The target is a dehydratase from Chloroflexota, and the sequence used here may be just one domain of the protein. Its binding site is a patch of loops and short helical stretches that mixes aromatic, aliphatic and polar side chains. All structures and binding effects described here are predicted by computation, and none has been measured.

Target sequence: MWRTTKRPREALAKCSSRRARRSIRTRTARSWRFRPAPAFATRRHMMAVKWSEVSEGMQIPELKKNCSTQQLVLWAAGSGDFYQIHYDKDFAVGTGLPGLIVHGALKNAFLGQLVHDWIGNNGRIKKYGCSYRGMDYPNEDIICKGVVTRKYEEGGEKLVDLEVWTENPQGKKTTPGSATVRIDS

Starting design, an 89-residue minibinder: MRRRRAEEFIEAVREAVAEGPEDPEELIDELEEEYGADEVAEQLEVLMEAHRAKHGALNMTLDQFLEPLLFSPERFMESLLEAVRAELN

In silico complex, binder last:
């Protein structure tokens, strides 16, 4: 379902987005729901960020991804997204694309991992999402980045808003987004 | 009639993409402002139908189709036009 609402910040919550259909809140299933990847459950414990360490404008640690074509096939099978532009090169080229492209939903999952790696077990993602502004390709780096935009307390919770995004190797923001997290301690 | 409307919609999208929008949401909002949300949704479904018929796309939802359309390289848009011309009356 495609939406007519303009939404700089709230819209970024819907990758899904778009189209995707309407909305958020409440809405929905916002068209993209956070679903932790198995990698989030791999027991690699990082030192979780502490509330006192958070400041507005700080950059969170980067996450670098590089998807093989086999990984795109695995994502297709796991997600059910079998649109052939992601795993059948002859199809993708036949439709006019320069080759295979990485699923937008997979990049959304990378941004979820970026934020999860930062907060660790000391918090929870309240919401996050992204928009698709450019294509990324297998065997090319996808650099996930984030910056704290707001640190606040509301309703007894310690909250942080972030801008998050992916960059291609040329520095283009291919998948801009946002997140809100609760930090426990 | 379906073909002509779809061709006109493709041309509107091509013209808007040629202006170099930085935000795919702006592109879609402008199309909806000009044509209405219902017409845009209808024409996207017509494009998906033609695309499926020409290329045999499996399990393609509207959201999945929108991804390349939002950043439509010129060849992808031309391929859509060819599909519309070949598959619709």
């Amino acid at each position: 379902m495609w939406r007519t609402t303009k939404r700089p910040r709230e819209a970024l919550a819907k990758c899904s987005s778009r189209r995707a259909r309407r909305s958020i809140r409440t809405r929905t299933a916002r068209s993209w729901r956070f679903r932790p990847a198995p990698a989030f459950a791999t027991r690699r414990h990082m030192m979780a960020v502490k509330w006192s360490e958070v400041s507005e404008g700080m950059q969170i640690p980067e996450l670098k991804k590089n998807c093989s074509t086999q990984q795109l096939v695995l994502w297709a099978a796991g997600s059910g997204d079998f649109y052939q532009i992601h795993y059948d090169k002859d199809f993708a080229v036949g439709t006019g694309l320069p080759g295979l492209i990485v699923h937008g939903a997979l990049k959304n999952a990378f941004l979820g991992q970026l934020v999860h790696d930062w907060i660790g077990n000391n918090g929870r993602i309240k919401k996050y999402g992204c928009s698709y502004r450019g294509m990324d390709y297998p065997n090319e780096d996808i650099i996930c980045k984030g910056v704290v935009t707001r640190k606040y307390e509301e309703g007894g919770e310690k909250l942080v808003d972030l801008e998050v995004w992916t960059e291609n190797p040329q520095g283009k923001k291919t998948t801009p987004g946002s997140a809100t997290v609760r930090i426990d301690s | 009639m379906r073909r002509r409307r779809a061709e006109e919609f493709i041309e509107a999208v091509r013209e808007a993409v040629a202006e170099g929008p930085e935000d795919p949401e702006e592109l879609i909002d402008e199309l909806e402002e000009e044509y209405g949300a219902d017409e845009v949704a209808e024409q996207l479904e017509v494009l998906m139908e033609a695309h499926r018929a020409k290329h045999g796309a499996l399990n393609m939802t509207l959201d999945q189709f929108l991804e390349p359309l939002l950043f439509s390289p010129e060849r992808f848009m031309e391929s859509l036009l060819e599909a519309v011309r070949a598959e619709l009356n």

In the starting model, the binder's third helix and the loop after it lie against target Y83, Q84, F91 and T95. Its fourth and fifth helices and their connecting loop reach target I85, L97 and the stretch from Y132 to G134. Each variant is compared with the template, meaning the best design so far, which at first is the starting design. Swap positions always refer to the binder.

The predicted effect of swapping E to D at position 67 is that binding gets much weaker. In the template, this glutamate in the fourth helix hydrogen bonds to the backbone of target G104, whereas the variant cannot be placed reliably on the target. Aspartate has the same charge but is one carbon shorter, so it may lack the necessary reach. The swap is dropped.

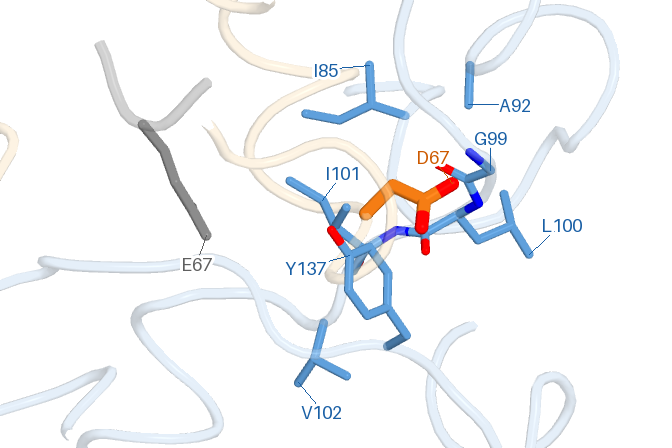
E to D at position 67, overlaid on the template's pose near target I101, V102 and Y137, with the old side chain gray, the new one orange and target residues blue. Dashes in these pictures mark polar contacts in a single prediction; a bond that most other predictions lack is treated as absent in the text.

Swapping F to V at position 71 leaves predicted binding about the same. The phenylalanine, in a loop, rests on target Y132, R133 and G134. With valine the binder shifts, keeping Y132 and G134 and trading R133 for M135. Binder S72 also reaches target M135, while binder F76 loses target L97. These gains and losses may cancel, and the template keeps its phenylalanine.

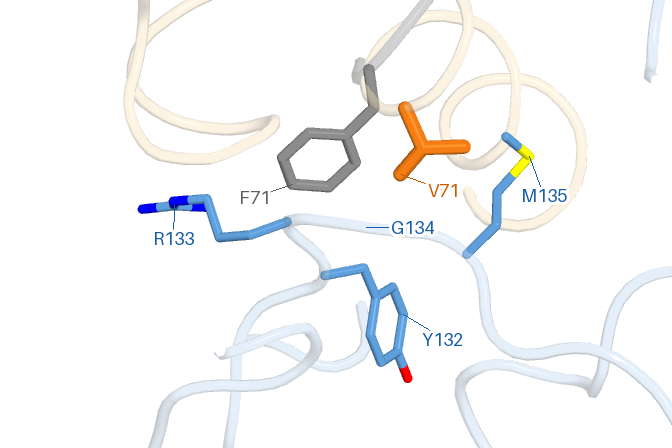
F to V at position 71 beside target Y132, R133, G134 and M135, with the old binder overlaid on the new pose.

Upon swapping A to T at position 57, the complex is predicted to form much less readily. The alanine sits in the loop after the third helix, against the rings of target Y83 and F91. The threonine variant has no dependable binding position, perhaps because a branched, polar side chain fits poorly where a methyl group meets two aromatics. Alanine stays.

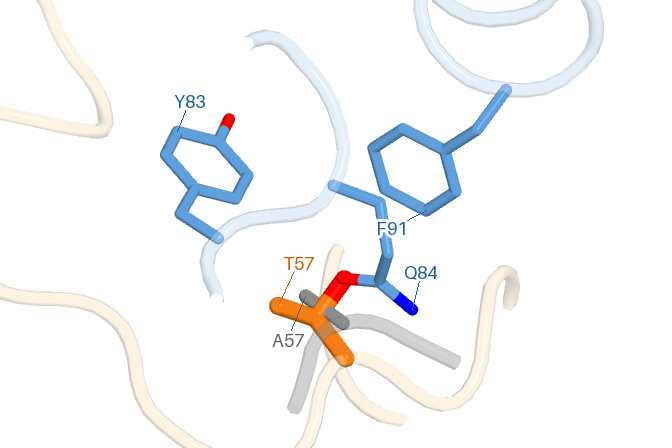
A to T at position 57, overlaid on the template's pose beside target Y83, Q84 and F91.

Three swaps come together next: E to Y at position 32, M to L at position 60 and D to F at position 63. Their predicted effect is that binding gets much weaker. In the template, binder E32 has no lasting target contact, M60 leans on target Y83, and D63 only grazes target R19. No convincing complex emerges for the variant, so the loss cannot be traced to one swap. None is kept.

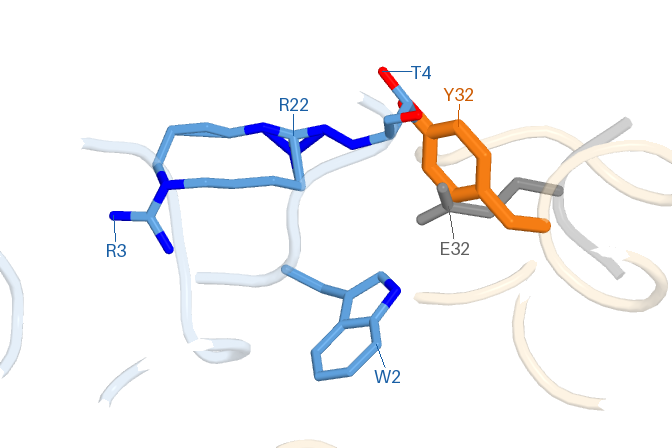
E to Y at position 32, overlaid on the template's pose with target W2, R3, T4 and R22.

Swapping E to K at position 25 along with F to W at position 76 makes predicted binding weaker. Binder E25 forms a salt bridge with target R18, and binder F76, in the fifth helix, sits against target T95 and L97. The variant's placement is uncertain. Lysine could repel the arginine and the larger tryptophan could crowd its neighbors, but the two effects are not separated. The template is unchanged.

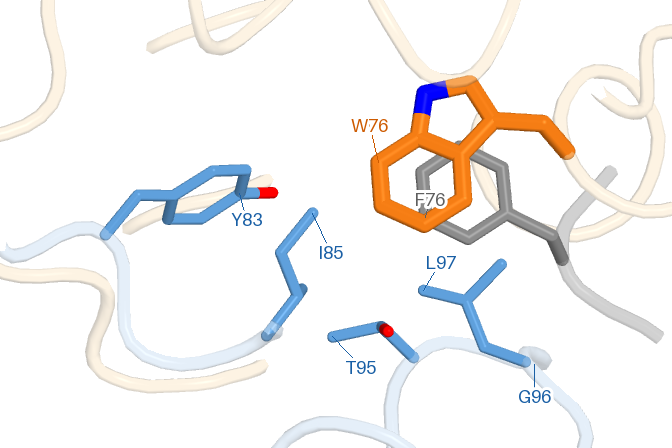
F to W at position 76, with target Y83, I85, T95, G96 and L97.

Upon swapping Q to E at position 64, the complex is predicted to form more readily. The glutamine, in the fourth helix, lies against target D81. Glutamate touches target Y83 and hydrogen bonds to target H86, which seems to outweigh having a negative charge near D81. The binder also moves: its E26 gains a salt bridge to target R133 and its L58 engages target F82 and the Y83 backbone. Meanwhile binder E67 gives up its bond to target G104, and binder P68 leaves target Y83 and I85. This variant becomes the template.

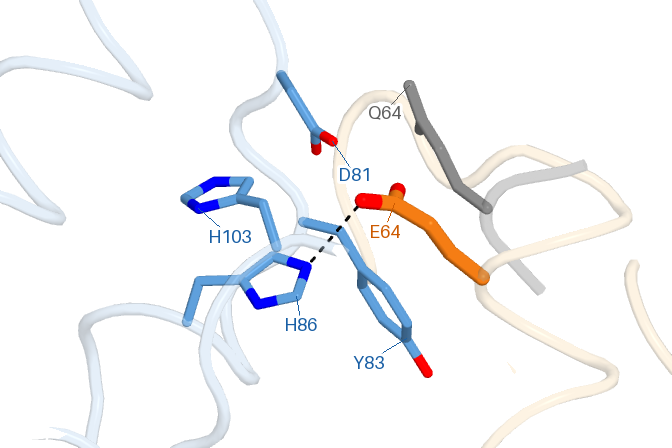
Q to E at position 64, with target D81, Y83, H86 and H103.

The expected effect of swapping E to Q at position 67 is that binding gets stronger. In the current template the glutamate lies against target M135. Glutamine instead touches target I101 and hydrogen bonds to the backbone of target Y132, as the binder shifts and its H51 and H55 come off target T95. The amide keeps the length that aspartate lacked, can donate a hydrogen bond, and is probably easier than a charge to bury beside nonpolar groups. The swap is carried forward.

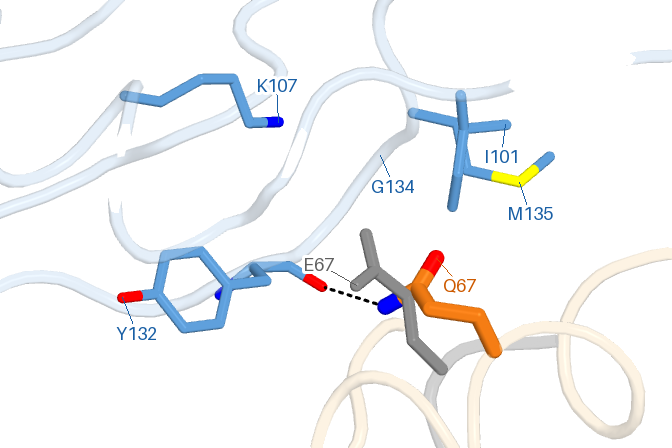
E to Q at position 67, with target I101, K107, Y132, G134 and M135.

Swapping M to P at position 60 and S to F at position 72, both in loops, makes predicted binding stronger. Proline keeps methionine's contact with target Y83 and may stiffen its loop. Where serine touched target G96, phenylalanine spreads across target L97, P98 and M135, a nonpolar surface suited to a ring. Binder H51 and H55 also return to target T95, though some hydrogen bonds to the target's G80 to Q84 stretch disappear. Neither swap is tested alone, so they share the credit and both enter the template.

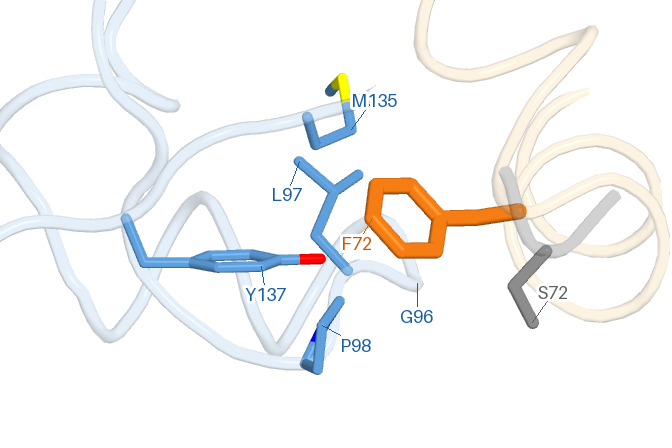
S to F at position 72 beside target G96, L97, P98, M135 and Y137, with the old binder overlaid on the new pose.

Upon swapping H to R at position 51, the complex is predicted to form much less readily. This histidine in the third helix hydrogen bonds to target Y83 and nestles against both Y83 and T95. With arginine the binder finds no reliable position, which suggests that a long, charged chain cannot stand in for the compact ring. Histidine is retained.

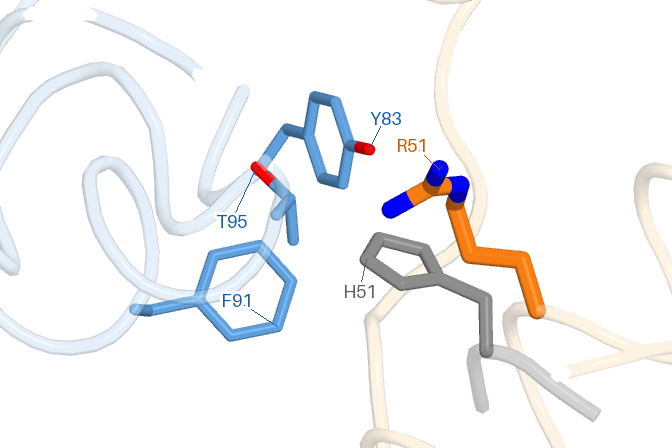
H to R at position 51, with target Y83, F91 and T95.

The computed effect of combining E to Y at position 22, E to A at position 64 and F to Y at position 72 is that binding gets much weaker. The swaps remove the acid that pairs with target R133, remove the group that bonds to target H86, and add a hydroxyl to the ring lying on target L97, P98 and M135. Any of these could be costly, and the modelled complex is too uncertain to say which. All are discarded.

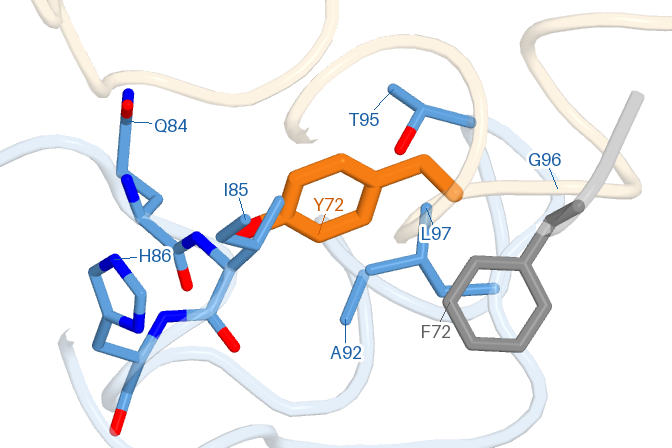
F to Y at position 72, overlaid on the template's pose with target I85, H86, T95, G96 and L97.

Swapping F to M at position 71 makes predicted binding weaker. The phenylalanine now spans target Y132 through M135, and methionine keeps all of that except Y132. In the shifted complex, binder D23 also loses target R133 and binder Q67 loses target M135. The earlier valine held on to Y132 and did no evident harm, so that contact may matter more than having a ring. Phenylalanine stays.

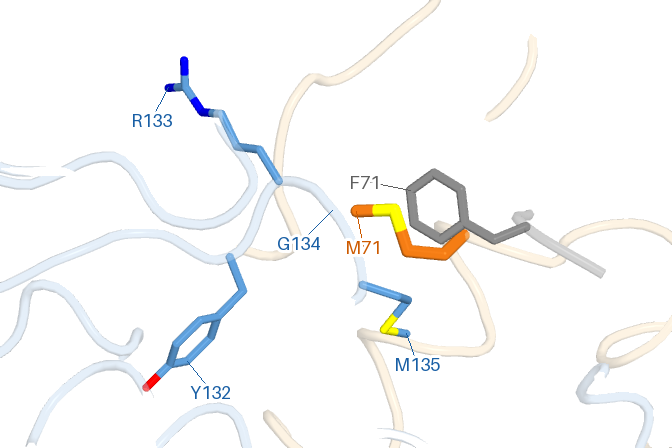
F to M at position 71, with target Y132, R133, G134 and M135.

Upon swapping E to R at position 25, P to V at position 60 and L to A at position 62, the complex is predicted to form much less readily. Binder P60 rests on target Y83, while binder E25 and L62 merely brush target S131 and K6, respectively. The variant has no trustworthy placement, and those few contacts do not explain so large a loss. The template stands.

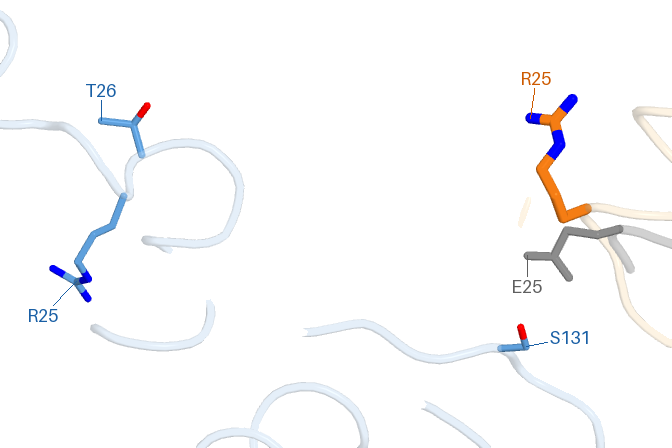
E to R at position 25, with target R25, T26 and S131.

The predicted effect of swapping E to R at position 26, D to E at position 29 and L to G at position 62 is that binding gets much weaker. Of the original residues, only binder E26 has a firm target contact, its salt bridge to R133. The variant cannot be positioned with confidence. Arginine facing arginine could repel, and glycine could loosen the fourth helix, but neither is tested separately. The swaps are dropped.

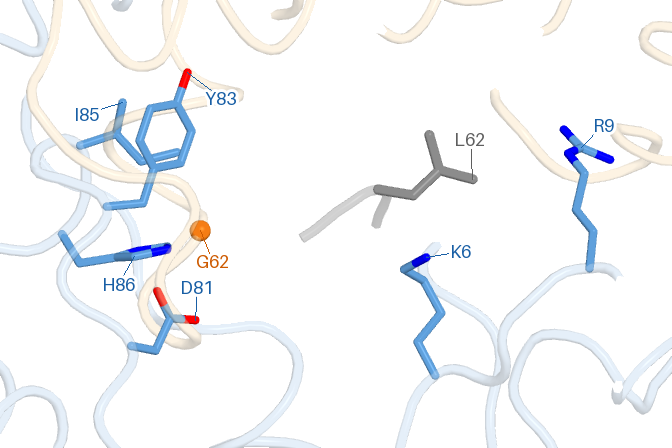
L to G at position 62, overlaid on the template's pose with target K6, R9, D81 and Y83.

Swapping E to D at position 25, P to E at position 60 and Q to A at position 67 makes predicted binding much weaker. The binder shifts, but position 25 still skims target S131 and position 60 still meets target Y83. Glutamine 67 lay against target Y132 and M135, whereas alanine hardly reaches M135. That fits a need for length at 67, though losing the rigid proline may also count. A new backbone hydrogen bond between binder L58 and target Y83 is apparently too little compensation, and the variant is set aside.

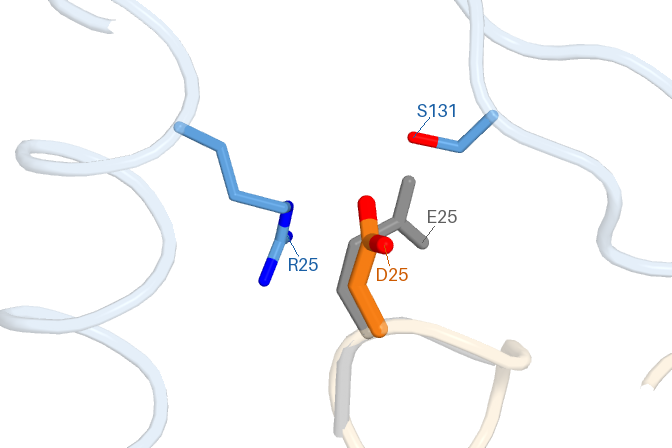
E to D at position 25 near target R25 and S131, with the old binder overlaid on the new pose.

Upon swapping E to I at position 22, H to Q at position 55 and E to Q at position 64, the complex is predicted to form much less readily. Isoleucine cannot keep the salt bridge to target R133, and binder E26 loses its own as the binder moves. Glutamine 55 holds target F91 but loses T95. Glutamine 64 hydrogen bonds to target D81 in place of H86, so relieving the like-charge pairing does not rescue this combination. With losses at all three positions, no single swap can be blamed, and none is kept.

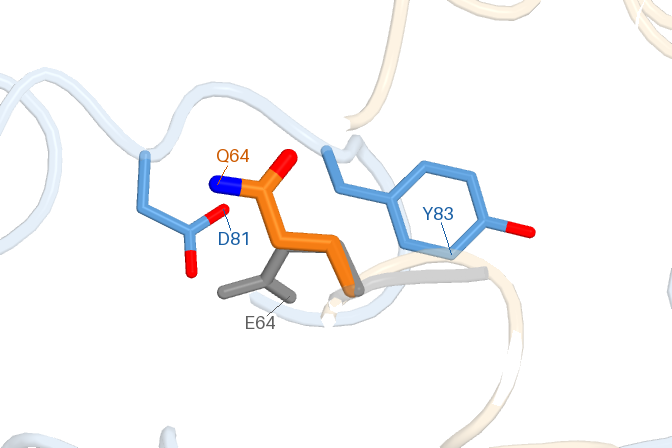
E to Q at position 64 beside target D81 and Y83, with the old binder overlaid on the new pose.

The expected effect of swapping V to T at position 40, L to N at position 58 and P to L at position 68 is that binding gets stronger. Position 40 has no consistent target contact either way. Asparagine 58 keeps leucine's contacts with target F82 and Q84, and adds hydrogen bonds to the F82 backbone and to target Y87. Leucine 68 covers target Y83, I85 and L97, where proline reached only L97, and may also suit the fourth helix better. Binder F72 gains target I101, while a few contacts elsewhere lapse. The gain belongs to the set as a whole, which becomes the template.

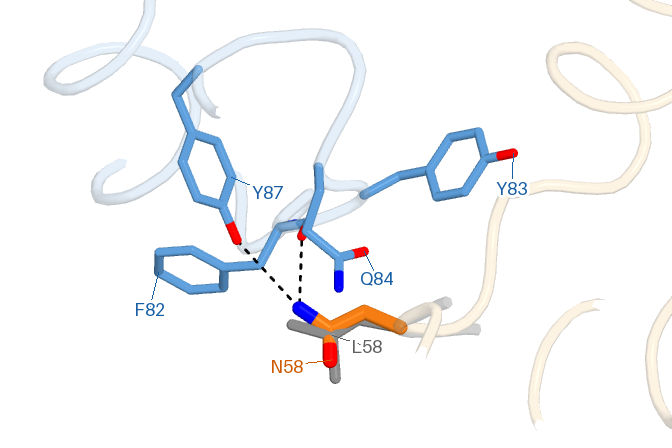
L to N at position 58, with target F82, Y83, Q84 and Y87.

Swapping E to N at position 64 makes predicted binding weaker. Asparagine still touches target Y83 and puts no charge near target D81, but the binder shifts and the hydrogen bond to target H86 is gone. Glutamine lacks that bond too, which suggests that glutamate's length and acidic group together make it possible. Glutamate remains.

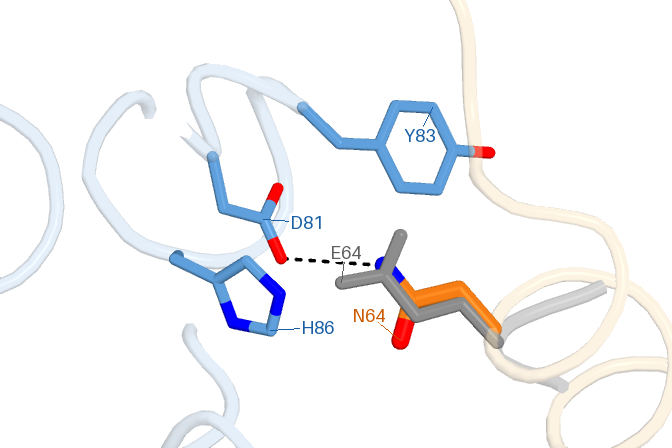
E to N at position 64 beside target D81, Y83 and H86, with the old binder overlaid on the new pose.

Upon swapping F to L at position 76, the complex is predicted to form much less readily. Phenylalanine lies against target T95 and L97, but leucine makes only glancing contact with T95. As the binder shifts, its H51 and H55 also lose T95, and its L68 loses target I85. The ring probably fills a space that helps seat these other residues, so the swap is not kept.

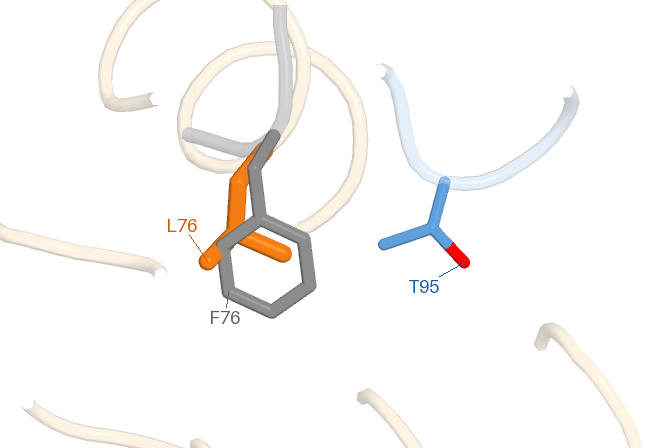
F to L at position 76 beside target T95, with the old binder overlaid on the new pose.

The best design overall is the template carrying T40, N58, P60, E64, Q67, L68 and F72. It is predicted to bind far more strongly than the starting design, and its interface is modelled with confidence.

Final design: MRRRRAEEFIEAVREAVAEGPEDPEELIDELEEEYGADETAEQLEVLMEAHRAKHGANNPTLDEFLQLLLFFPERFMESLLEAVRAELN

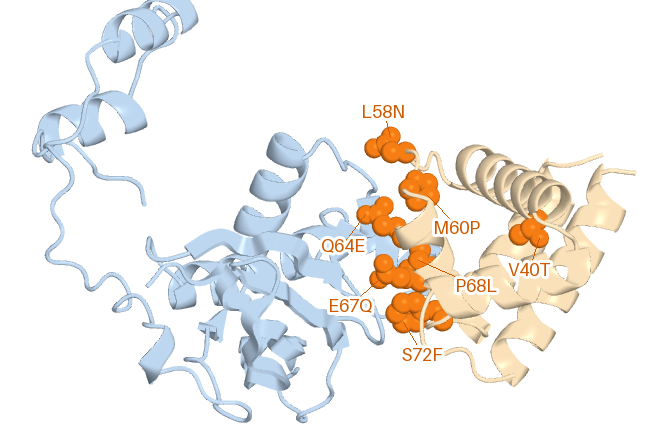
The whole final complex, with the target pale blue, the binder pale orange and the side chains that differ from the start as orange spheres.

Against this target, the predictions favor nonpolar coverage of I85, T95, L97 and M135. Phenylalanine at binder position 76 has the most direct support, and leucine at 68 and phenylalanine at 72 arrive in favorable combinations. Position 71 seems to need a nonpolar side chain that reaches target Y132. Around target Y83 and F91, the favored residues are compact: histidine at 51, alanine at 57 and, on less direct evidence, histidine at 55 and proline at 60.

The favored polar residues are glutamate at 64 for target H86, even with target D81 nearby, and glutamine at 67 beside target Y132. The best design also has asparagine at 58 bonding to target F82 and Y87, and acids at 22, 23 and 26 around target R133, although their separate contributions are untested. The predictions argue against shortening 64 or 67, enlarging 51 or 57, putting methionine at 71 or leucine at 76, and, more tentatively, removing the acids that face target R133.